Reshaping a minibinder against an Lrp/AsnC family regulator

A methionine sits in the middle of this site, on a short stretch of helix with a glutamine and a tyrosine nearby and a β-strand running alongside. It belongs to our target, an Lrp/AsnC family transcriptional regulator from Pseudomonadota, and facing it is a minibinder of 92 residues. The structures and binding effects described here may be plausible, but all are computed and none is measured.

The target sequence is: MREKWDRADRRLAKLLSREGREGVSDLAARLGLSPPTVRSRLKTLVEANLLKIVGVLNVAERPELIAAIIGIHANGHGRLDEVAQRMAELPFVTSVSIVTGRYDLIAEVLFEGDMQDLYRVTSTLLPGLAEPGVIQGSETFVVMKSHNKWVSLPKGVWDEDAGGAQTASGSSESRSQRKPAGGSRSADTIKGAKR

The starting binder is: GPTFDESLDRLAAFFADNAEVQDLIDRLQASGFQAGGNYYFAVDGLDVYRSWRHTPDDTSNSPEARDIFLDLGSAVHREYRAIDRERRRARR

A model of the two together, with the target as the first chain:
């Protein structure tokens, strides 16, 4: 596996970061390379897990999607990277970073839902990935507004195989039917102070 | 930064015409919800900041009070995002 990017690899990646659908012939012309050379370089970068070509969504234009940043305290000093890797494989998680500072991990999540669903992520999903005591606590920062935040969708968001996991948990249906008036207590006629 | 109560006051002012948010704030206050840390909203145009702390072993709040808090968060997030989208589209 090539450990360093030469100048051509970097130029190829830069062009694709601006337009991922640009064709091999056009890339070759811009780079001064043959189309077979561009194909070969692109194949190498993708197979080495150094480049991925994907569509990304502008989160600001999708109000049904909740984005959050979660600072995590974890007790796993000798195995913190293993915890981070498992966390990155959970549904809704777009990235996990081991960081310096007051937290051990920073997780970013994206999902369709509401704050009840976010609470389940932090109270159940994250602690459940490891033995008790490994996840010691978290602080959640709900993203209210983003500039230039384009994301690849994580597992669990708009998956075609929605019949089991999402429906069985009931989270999507419950969220869409939930009365904002805090009416989980038999007070559907509530307080009727629906504004 | 502001206290939790000050943040609720600023939130109520920003969404003064939103009956759902007003009702949730009133019910949250009546529930005796304990914030358990520093929370704040800062409202200046659309610059609303919200930080929620979750401590799995925190027993200061009943499930009912917690659910009102989460419902308020959902309503504020939804309405703020709708306002932000309209302002961005109006500039274009």
């Amino acid at each position: 596996m090539r450990e360093k990017w030469d100048r051509a690899d970097r130029r190829l990646a830069k062009l694709l970061s601006r337009e991922g659908r640009e064709g091999v012939s056009d890339l070759a012309a811009r780079l001064g390379l043959s189309p077979p050379t561009v194909r070969s370089r692109l194949k190498t970068l993708v197979e080495a897990n150094l480049l991925k070509i994907v569509g990304v969504l502008n989160v600001a234009e999708r109000p049904e999607l909740i984005a959050a940043i979660i600072g995590i305290h974890a007790n796993g000093h000798g195995r913190l990277d293993e915890v981070a890797q498992r966390m990155a494989e959970l549904p809704f998680v777009t990235s996990v970073s081991i960081v310096t500072g007051r937290y051990d991990l920073i997780a970013e999540v994206l999902f369709e839902g509401d704050m009840q669903d976010l609470y389940r992520v932090t109270s159940t999903l994250l602690p459940g990935l490891a033995e008790p005591g490994v996840i010691q606590g978290s602080e959640t920062f709900v993203v209210m507004k983003s500039h230039n935040k384009w994301v690849s969708l994580p597992k669990g968001v708009w998956d075609e195989d929605a019949g089991g996991a999402q429906t069985a948990s009931g989270s999507s249906e419950s969220r869409s039917q939930r009365k904002p008036a805090g009416g989980s207590r038999s007070a559907d006629t509530i307080k009727g102070a629906k504004r | 930064g502001p206290t939790f109560d000050e943040s609720l006051d600023r939130l109520a002012a920003f969404f003064a015409d939103n009956a759902e948010v007003q009702d949730l704030i009133d019910r949250l206050q009546a529930s005796g919800f304990q914030a358990g840390g520093n929370y704040y909203f800062a409202v200046d145009g659309l610059d609303v900041y919200r930080s929620w702390r979750h401590t799995p072993d925190d027993t200061s709040n009943s499930p009912e009070a917690r659910d009102i808090f989460l419902d308020l968060g959902s309503a504020v997030h939804r309405e703020y995002r709708a306002i932000d989208r309209e302002r961005r589209r109006a500039r274009r």

That methionine is Met115. In the starting model, the binder's third helix lays Leu70, Ser74 and His77 against it, and further along the same helix Arg81 hydrogen-bonds to the target backbone at Val59, Arg62 and Leu65. The binder's second strand pairs with the target through a backbone hydrogen bond from Trp52 to Thr140. Each variant is built on the best design so far, the current lead, and compared with it. To begin with, that is the starting binder.

L70K, set against the current lead, is predicted to bind far worse. The binder's Leu70 rests against the target's Met115, Gln116 and Tyr119, and with lysine there the model no longer places the binder reliably. The likely trouble is that a charged, flexible side chain is a poor substitute for a compact hydrocarbon between a methionine and an aromatic ring.

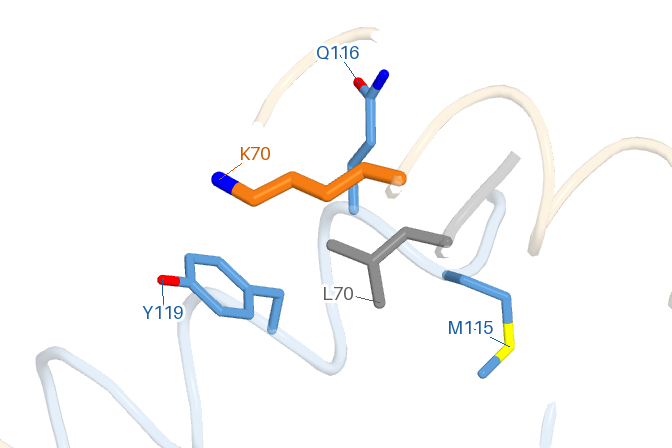
The binder's L70K replacement beside target Met115, Gln116 and Tyr119, with the old side chain gray, the new one orange and target residues blue. Throughout, dashed lines are the polar contacts of just the one model drawn; the description keeps to bonds found in a majority of the models.

For the variant with D23A and R66I, predicted binding strength is lower than for the current lead. The binder's Asp23, in the second helix, has no lasting contact with the target, whereas its Arg66, in the third, lies against the target's Tyr119 and hydrogen-bonds to it. The variant's pose is too uncertain to read. I suspect that a short, branched isoleucine covers the tyrosine poorly, but the two replacements cannot be separated.

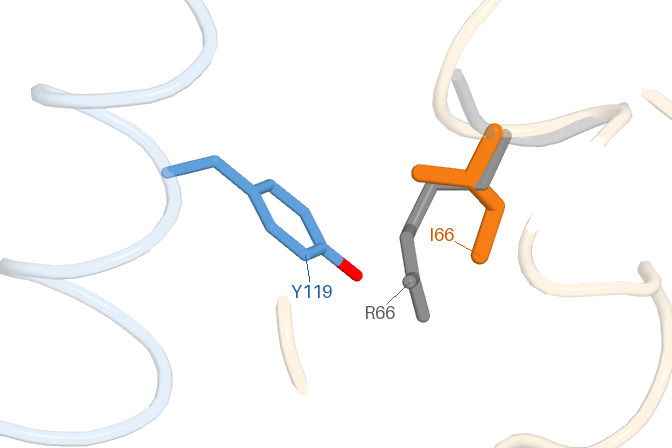
R66I on the binder, shown with target Tyr119.

If A19L and R27K are applied together, binding is expected to stay about flat. Both sit in the binder's second helix, where Ala19 touches the target's last residue, Arg195, and Arg27 only grazes its Lys191. Neither new side chain holds a contact, while the binder's Pro56 picks up the target's Gln136. These encounters with the target's tail seem to count for little.

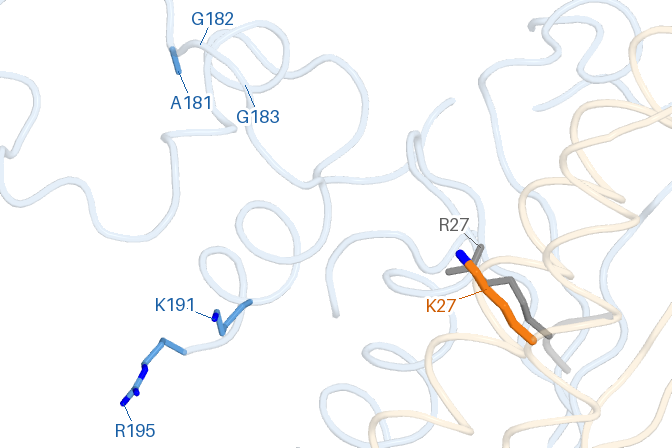
R27K on the binder, near target Ala181, Gly182, Gly183, Lys191 and Arg195.

What L70I does to predicted binding is weaken it. Leucine's fit against the target's Met115, Gln116 and Tyr119 gives way to a complex the model cannot settle. Isoleucine has the same size and much the same hydrophobicity, but it branches closer to the backbone and is somewhat less comfortable in a helix. I infer that shape matters here as well as nonpolar character.

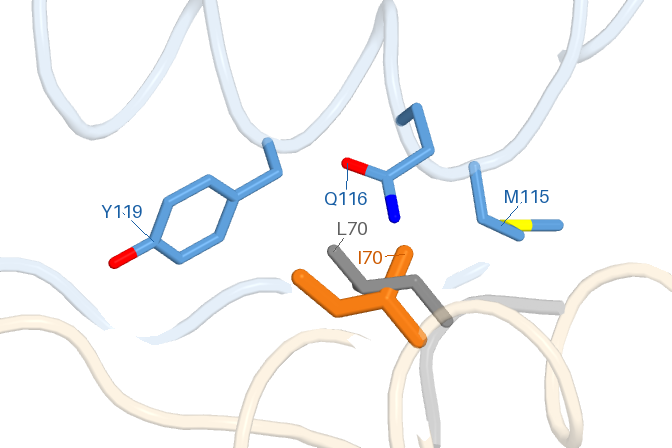
L70I on the binder, facing target Met115, Gln116 and Tyr119.

Following E20H, the binder is predicted to hold the target about as tightly as the current lead does. Its Glu20 lies against the target's Arg195, and the histidine finds no regular partner. The pose shifts, bringing the binder's His54 against the target's Thr122 and its Arg53 close to the like-charged Arg102. Either these changes offset one another or none matters much.

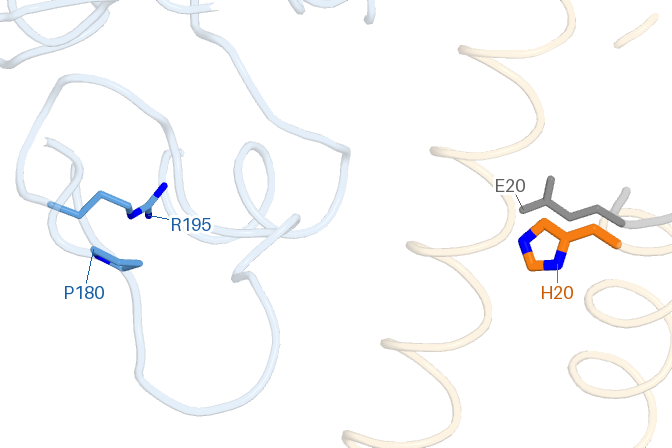
E20H on the binder, with target Pro180 and Arg195.

R66W with R81I comes out roughly binding-neutral in the prediction. Tryptophan at binder position 66 still lies against the target's Tyr119, though without arginine's hydrogen bond. Isoleucine at 81 keeps the contact with the target's Pro63 but cannot donate to the backbone of Val59, Arg62 and Leu65, and the pose moves. Perhaps the broad indole compensates for the lost polar contacts, or perhaps they are worth little in this design.

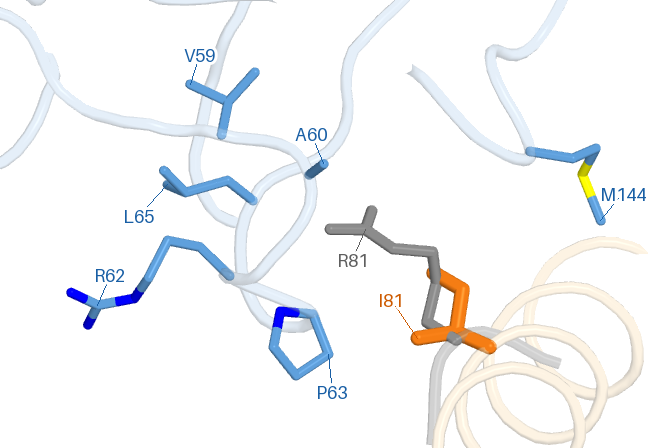
R81I on the binder, beside target Val59, Ala60, Arg62, Pro63, Leu65 and Met144.

A19E, compared with the current lead, is predicted to be about equivalent. One might imagine the glutamate pairing with the target's Arg195, which the alanine touches, but no stable contact forms. In a shifted pose, the binder's Arg88 hydrogen-bonds to the backbone of the target's Ala60, its Arg85 leaves Pro63, and its Arg91 approaches the like-charged Lys145. The target's tail, rich in glycine and serine, is probably too mobile to serve as an anchor.

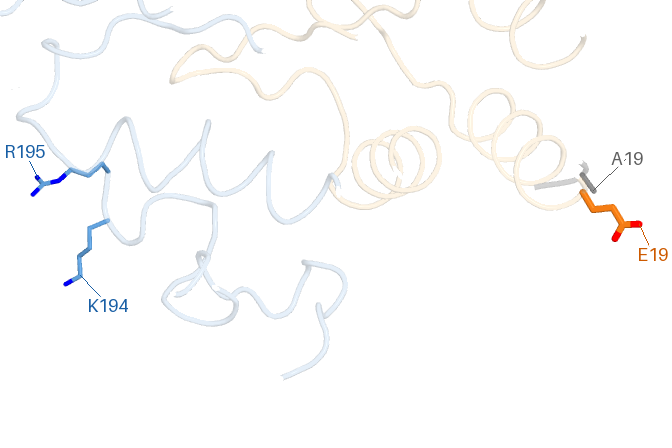
A19E on the binder, near target Lys194 and Arg195.

With E64H and L70Y together, computed binding strength falls below that of the current lead. The binder's Glu64 has no persistent target contact, while Leu70 has its place among Met115, Gln116 and Tyr119, and the variant yields no trustworthy pose. A rigid phenol ring may not fit where leucine does. That agrees with the other replacements at 70, although a contribution from E64H cannot be excluded.

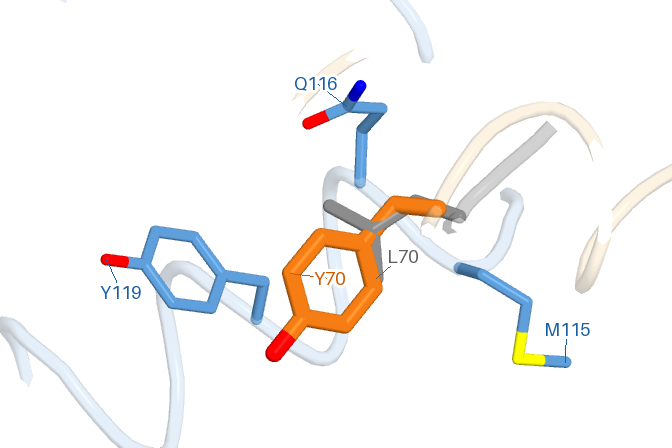
L70Y on the binder, with target Met115, Gln116 and Tyr119.

If E20G is made, predicted binding stays essentially where it is. Removing the side chain ends its contact with the target's Arg195, and the pose shifts. Glycine usually destabilizes a helix, yet no clear penalty appears, which again suggests that this part of the binder does little at the interface.

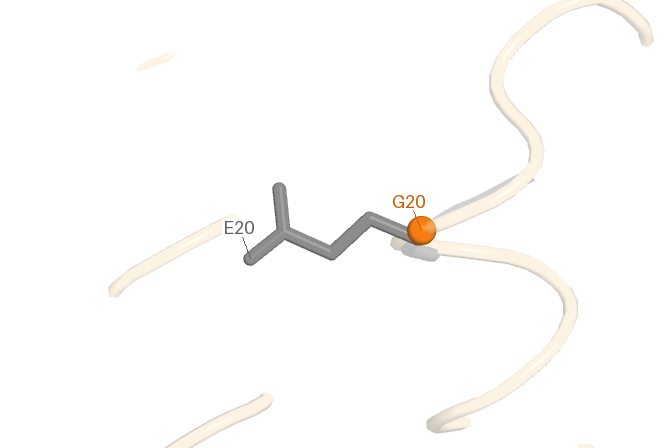
E20G, with the old binder laid onto the new pose and no target residue near enough to be drawn.

What S74N and H77Y do together is strengthen predicted binding, and this variant becomes the current lead. The binder's Asn74 keeps serine's contact with the target's Met115 and the hydrogen bond to its backbone, and its longer amide also bonds to Gln116. Tyr77 lies against Met115 and Met144 as the histidine did, extends to Ile66, and trades a hydrogen bond with the backbone of Val143 for one with that of Pro63. As the pose adjusts, the binder's Arg81 swaps its backbone partners Arg62 and Leu65 for Ala60, and its Arg85 leaves Pro63. Both new side chains plausibly fill the site better, but neither can claim the gain alone.

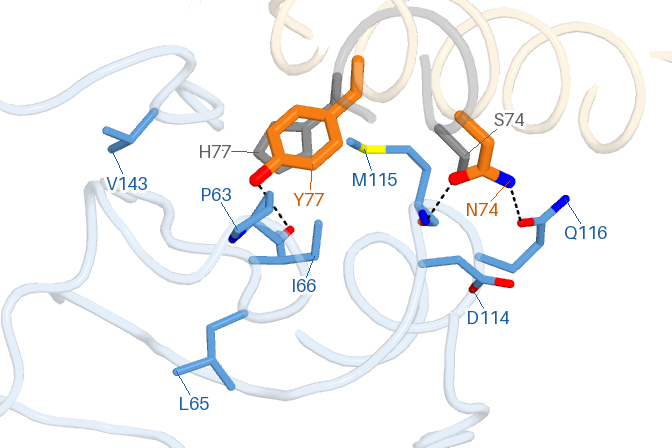
H77Y and S74N on the binder, among target Pro63, Leu65, Ile66, Asp114, Met115, Gln116 and Val143.

Following H54Q, the binder is expected to bind about as tightly as the new lead. His54, on the binder's second strand, touches the target's Ser123 and pairs backbone to backbone with Ser138. Glutamine preserves the pairing, lies against Tyr119 and Thr122, and hydrogen-bonds to the side chain and backbone of Thr122. The extra bonds bring no evident benefit, perhaps because they only replace bonds to water.

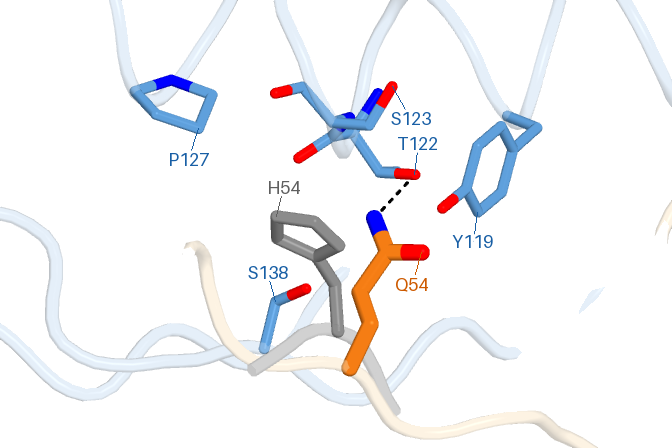
H54Q on the binder, with target Tyr119, Thr122, Ser123, Pro127 and Ser138.

G36R with Y77L is, by prediction, close to neutral for binding. Binder position 36 lies in a loop and stays clear of the target with either residue. Leu77 keeps the target's Met115 and Met144 but gives up Ile66 and the hydrogen bond to the Pro63 backbone. The binder's Arg81 leaves Ala60 and bonds to the backbone of Pro63 and Leu65 instead. Tyrosine's hydroxyl therefore looks dispensable, possibly because the arginine can take over.

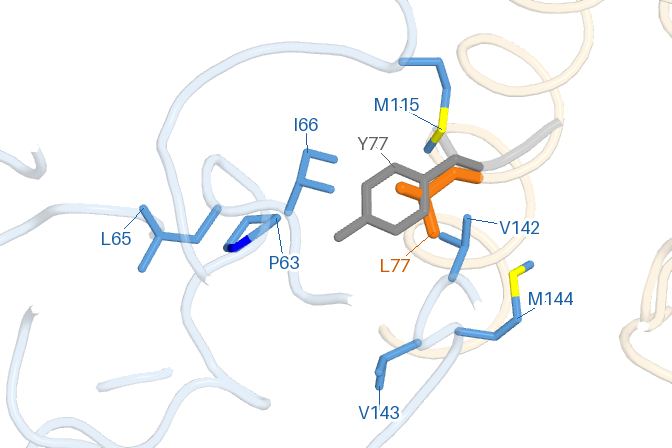
Y77L on the binder, beside target Pro63, Leu65, Ile66, Met115, Val142, Val143 and Met144.

L70W, measured against the current lead only by prediction, is far worse. Leucine's contacts with the target's Met115, Gln116 and Tyr119 give way, once again, to an uncertain placement of the binder. The indole is presumably too bulky for this spot, so more hydrophobic surface is no substitute for the shape of leucine.

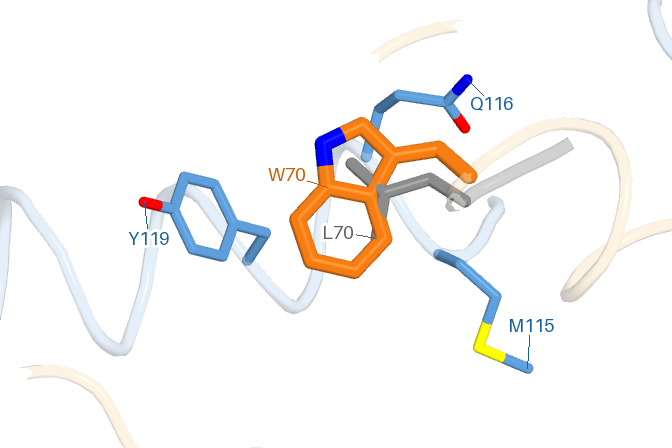
L70W on the binder, facing target Met115, Gln116 and Tyr119.

For the D67L and R78M variant, predicted binding strength is far below that of the current lead. Both positions lie in the binder's third helix. Asp67 only brushes the target's Gln116 and leucine settles against it, while position 78 has no regular contact before or after. The binder's Asn74 gains a contact with Asp114 but loses its hydrogen bond to Gln116, and its Tyr80 leaves Lys145. The leucine may disturb the polar arrangement around Gln116, but these modest changes do not really explain so large a loss.

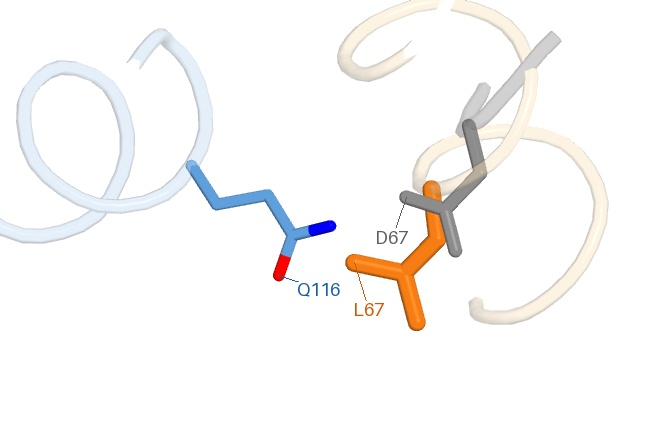
D67L on the binder, next to target Gln116.

If R50M is applied, binding is predicted to rise sharply, and this variant takes over as the current lead. Arg50, on the binder's second strand, only skims the target's Met115, Thr140, Phe141 and Val142. Methionine nestles against Met115 and Val142, and its backbone hydrogen-bonds to that of Val142, extending the strand pairing. Elsewhere the binder's His54 gains Tyr119, its Arg81 bonds to the Val59 backbone, and its Arg88 reaches Ala60. This is a single replacement, so the credit is clear. My reading is that an uncharged, flexible side chain can enter a nonpolar patch that disfavors arginine's charge, letting the strands close up.

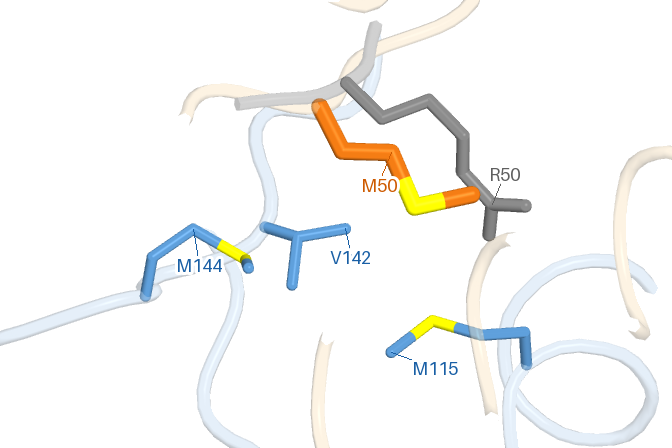
R50M on the binder, with target Met115, Val142 and Met144.

What T55S and R81W do to the new lead's predicted binding is weaken it. Binder position 55, in a loop, only grazes the target's Gln136 and Gly137 either way. Trp81 lies across Ala60, Glu61 and Pro63 but lacks arginine's hydrogen bonds to the backbone of Val59 and Ala60. The binder's Tyr77 gains contact with Pro63 while losing a bond it now makes to the Leu65 backbone, and its Arg88 leaves Ala60. Position 81 is the likelier culprit, though it is not isolated, and isoleucine was tolerated there alongside R66W in the starting binder.

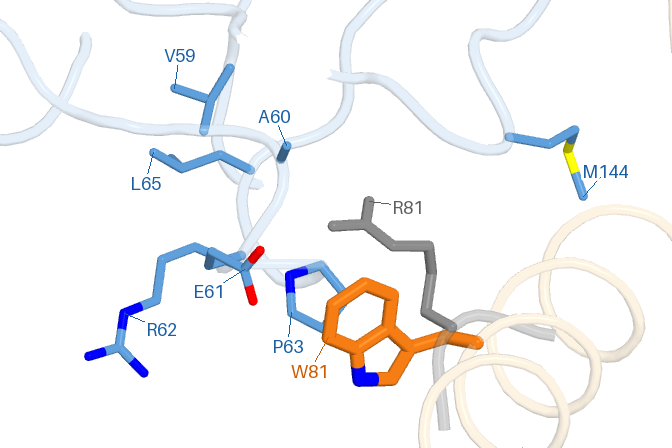
R81W on the binder, near target Val59, Ala60, Glu61, Arg62, Pro63, Leu65 and Met144.

Following R53Q and R81N, the binder is expected to hold the target less tightly than the current lead. Gln53 stays against the target's Glu139 but cannot keep arginine's salt bridge. Asn81 still touches Pro63 but seems too short to reach the backbone of Val59 and Ala60. The binder's Arg88 again leaves Ala60, and its Tyr77 moves against Pro63. Either lost arginine could account for the decline.

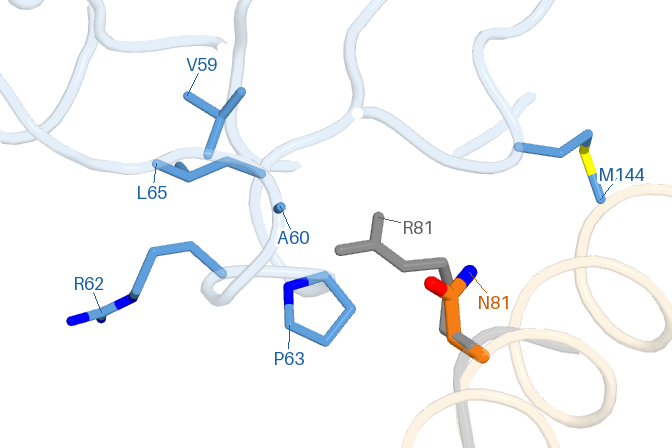
R81N on the binder, beside target Val59, Ala60, Arg62, Pro63, Leu65 and Met144.

L70N with Y77M is a large loss for predicted binding. The binder's Asn70 keeps the target's Met115 and Gln116 but lets go of Tyr119, as does its Trp52. Met77 touches Val142 and Met144, giving up Ile66, Met115 and the backbone bonds to Pro63 and Leu65. The binder's Arg81 moves from Val59 and Ala60 to take up those bonds, and its Pro56 meets Gln136. Since leucine was tolerated at 77 in an earlier lead, I lean toward blaming the small, polar asparagine at 70, though both may contribute.

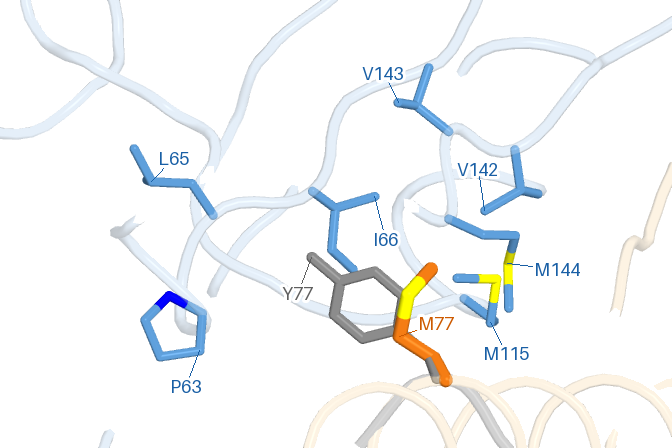
Y77M on the binder, among target Pro63, Leu65, Ile66, Met115, Val142, Val143 and Met144.

The best design overall carries R50M, S74N and H77Y. It is predicted to bind far better than the starting binder, and its interface is modelled with confidence.

Its sequence is: GPTFDESLDRLAAFFADNAEVQDLIDRLQASGFQAGGNYYFAVDGLDVYMSWRHTPDDTSNSPEARDIFLDLGNAVYREYRAIDRERRRARR

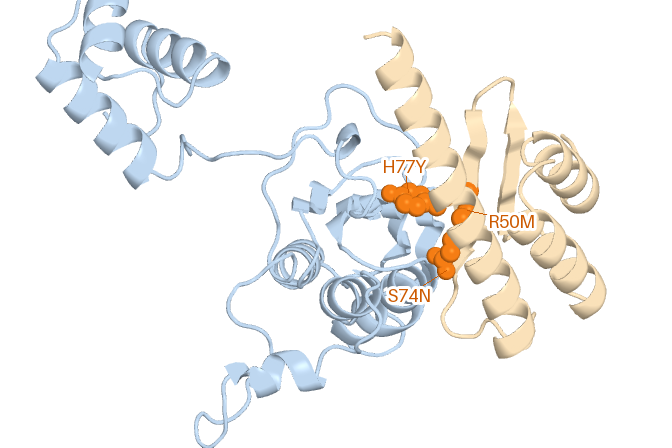
The whole final complex, with the target pale blue, the binder pale orange and the side chains that differ from the start as orange spheres.

The predictions favor a binder that closes around the target's Met115 with both a strand and a helix. On the strand, Met50, Trp52 and His54 pair their backbones with the target's Val142, Thr140 and Ser138. Position 50 does much better with flexible, nonpolar methionine than with arginine. Trp52 spreads over Met115, Leu118 and Tyr119, though no variant tests it, and position 54 accepts histidine or glutamine.

On the helix, the predictions favor leucine at 70, since every variant that makes it charged, polar, β-branched or aromatic fares worse. Asn74, bonding to Gln116 and the Met115 backbone, works well together with Tyr77, where a side chain that covers both Met115 and Met144 seems to matter more than the hydroxyl. Position 66 appears to suit a long or broad side chain against Tyr119.

Around this core, the safer predicted choices are Arg53 opposite the target's Glu139 and Arg81 reaching its backbone near Val59 and Ala60, although that evidence comes from paired replacements. The models also place the binder's Asp84 against Lys145, and its Arg88 and Arg92 against Glu61. They argue against making positions 67 and 78 hydrophobic together, and show no reward for the changes facing the target's C-terminal tail.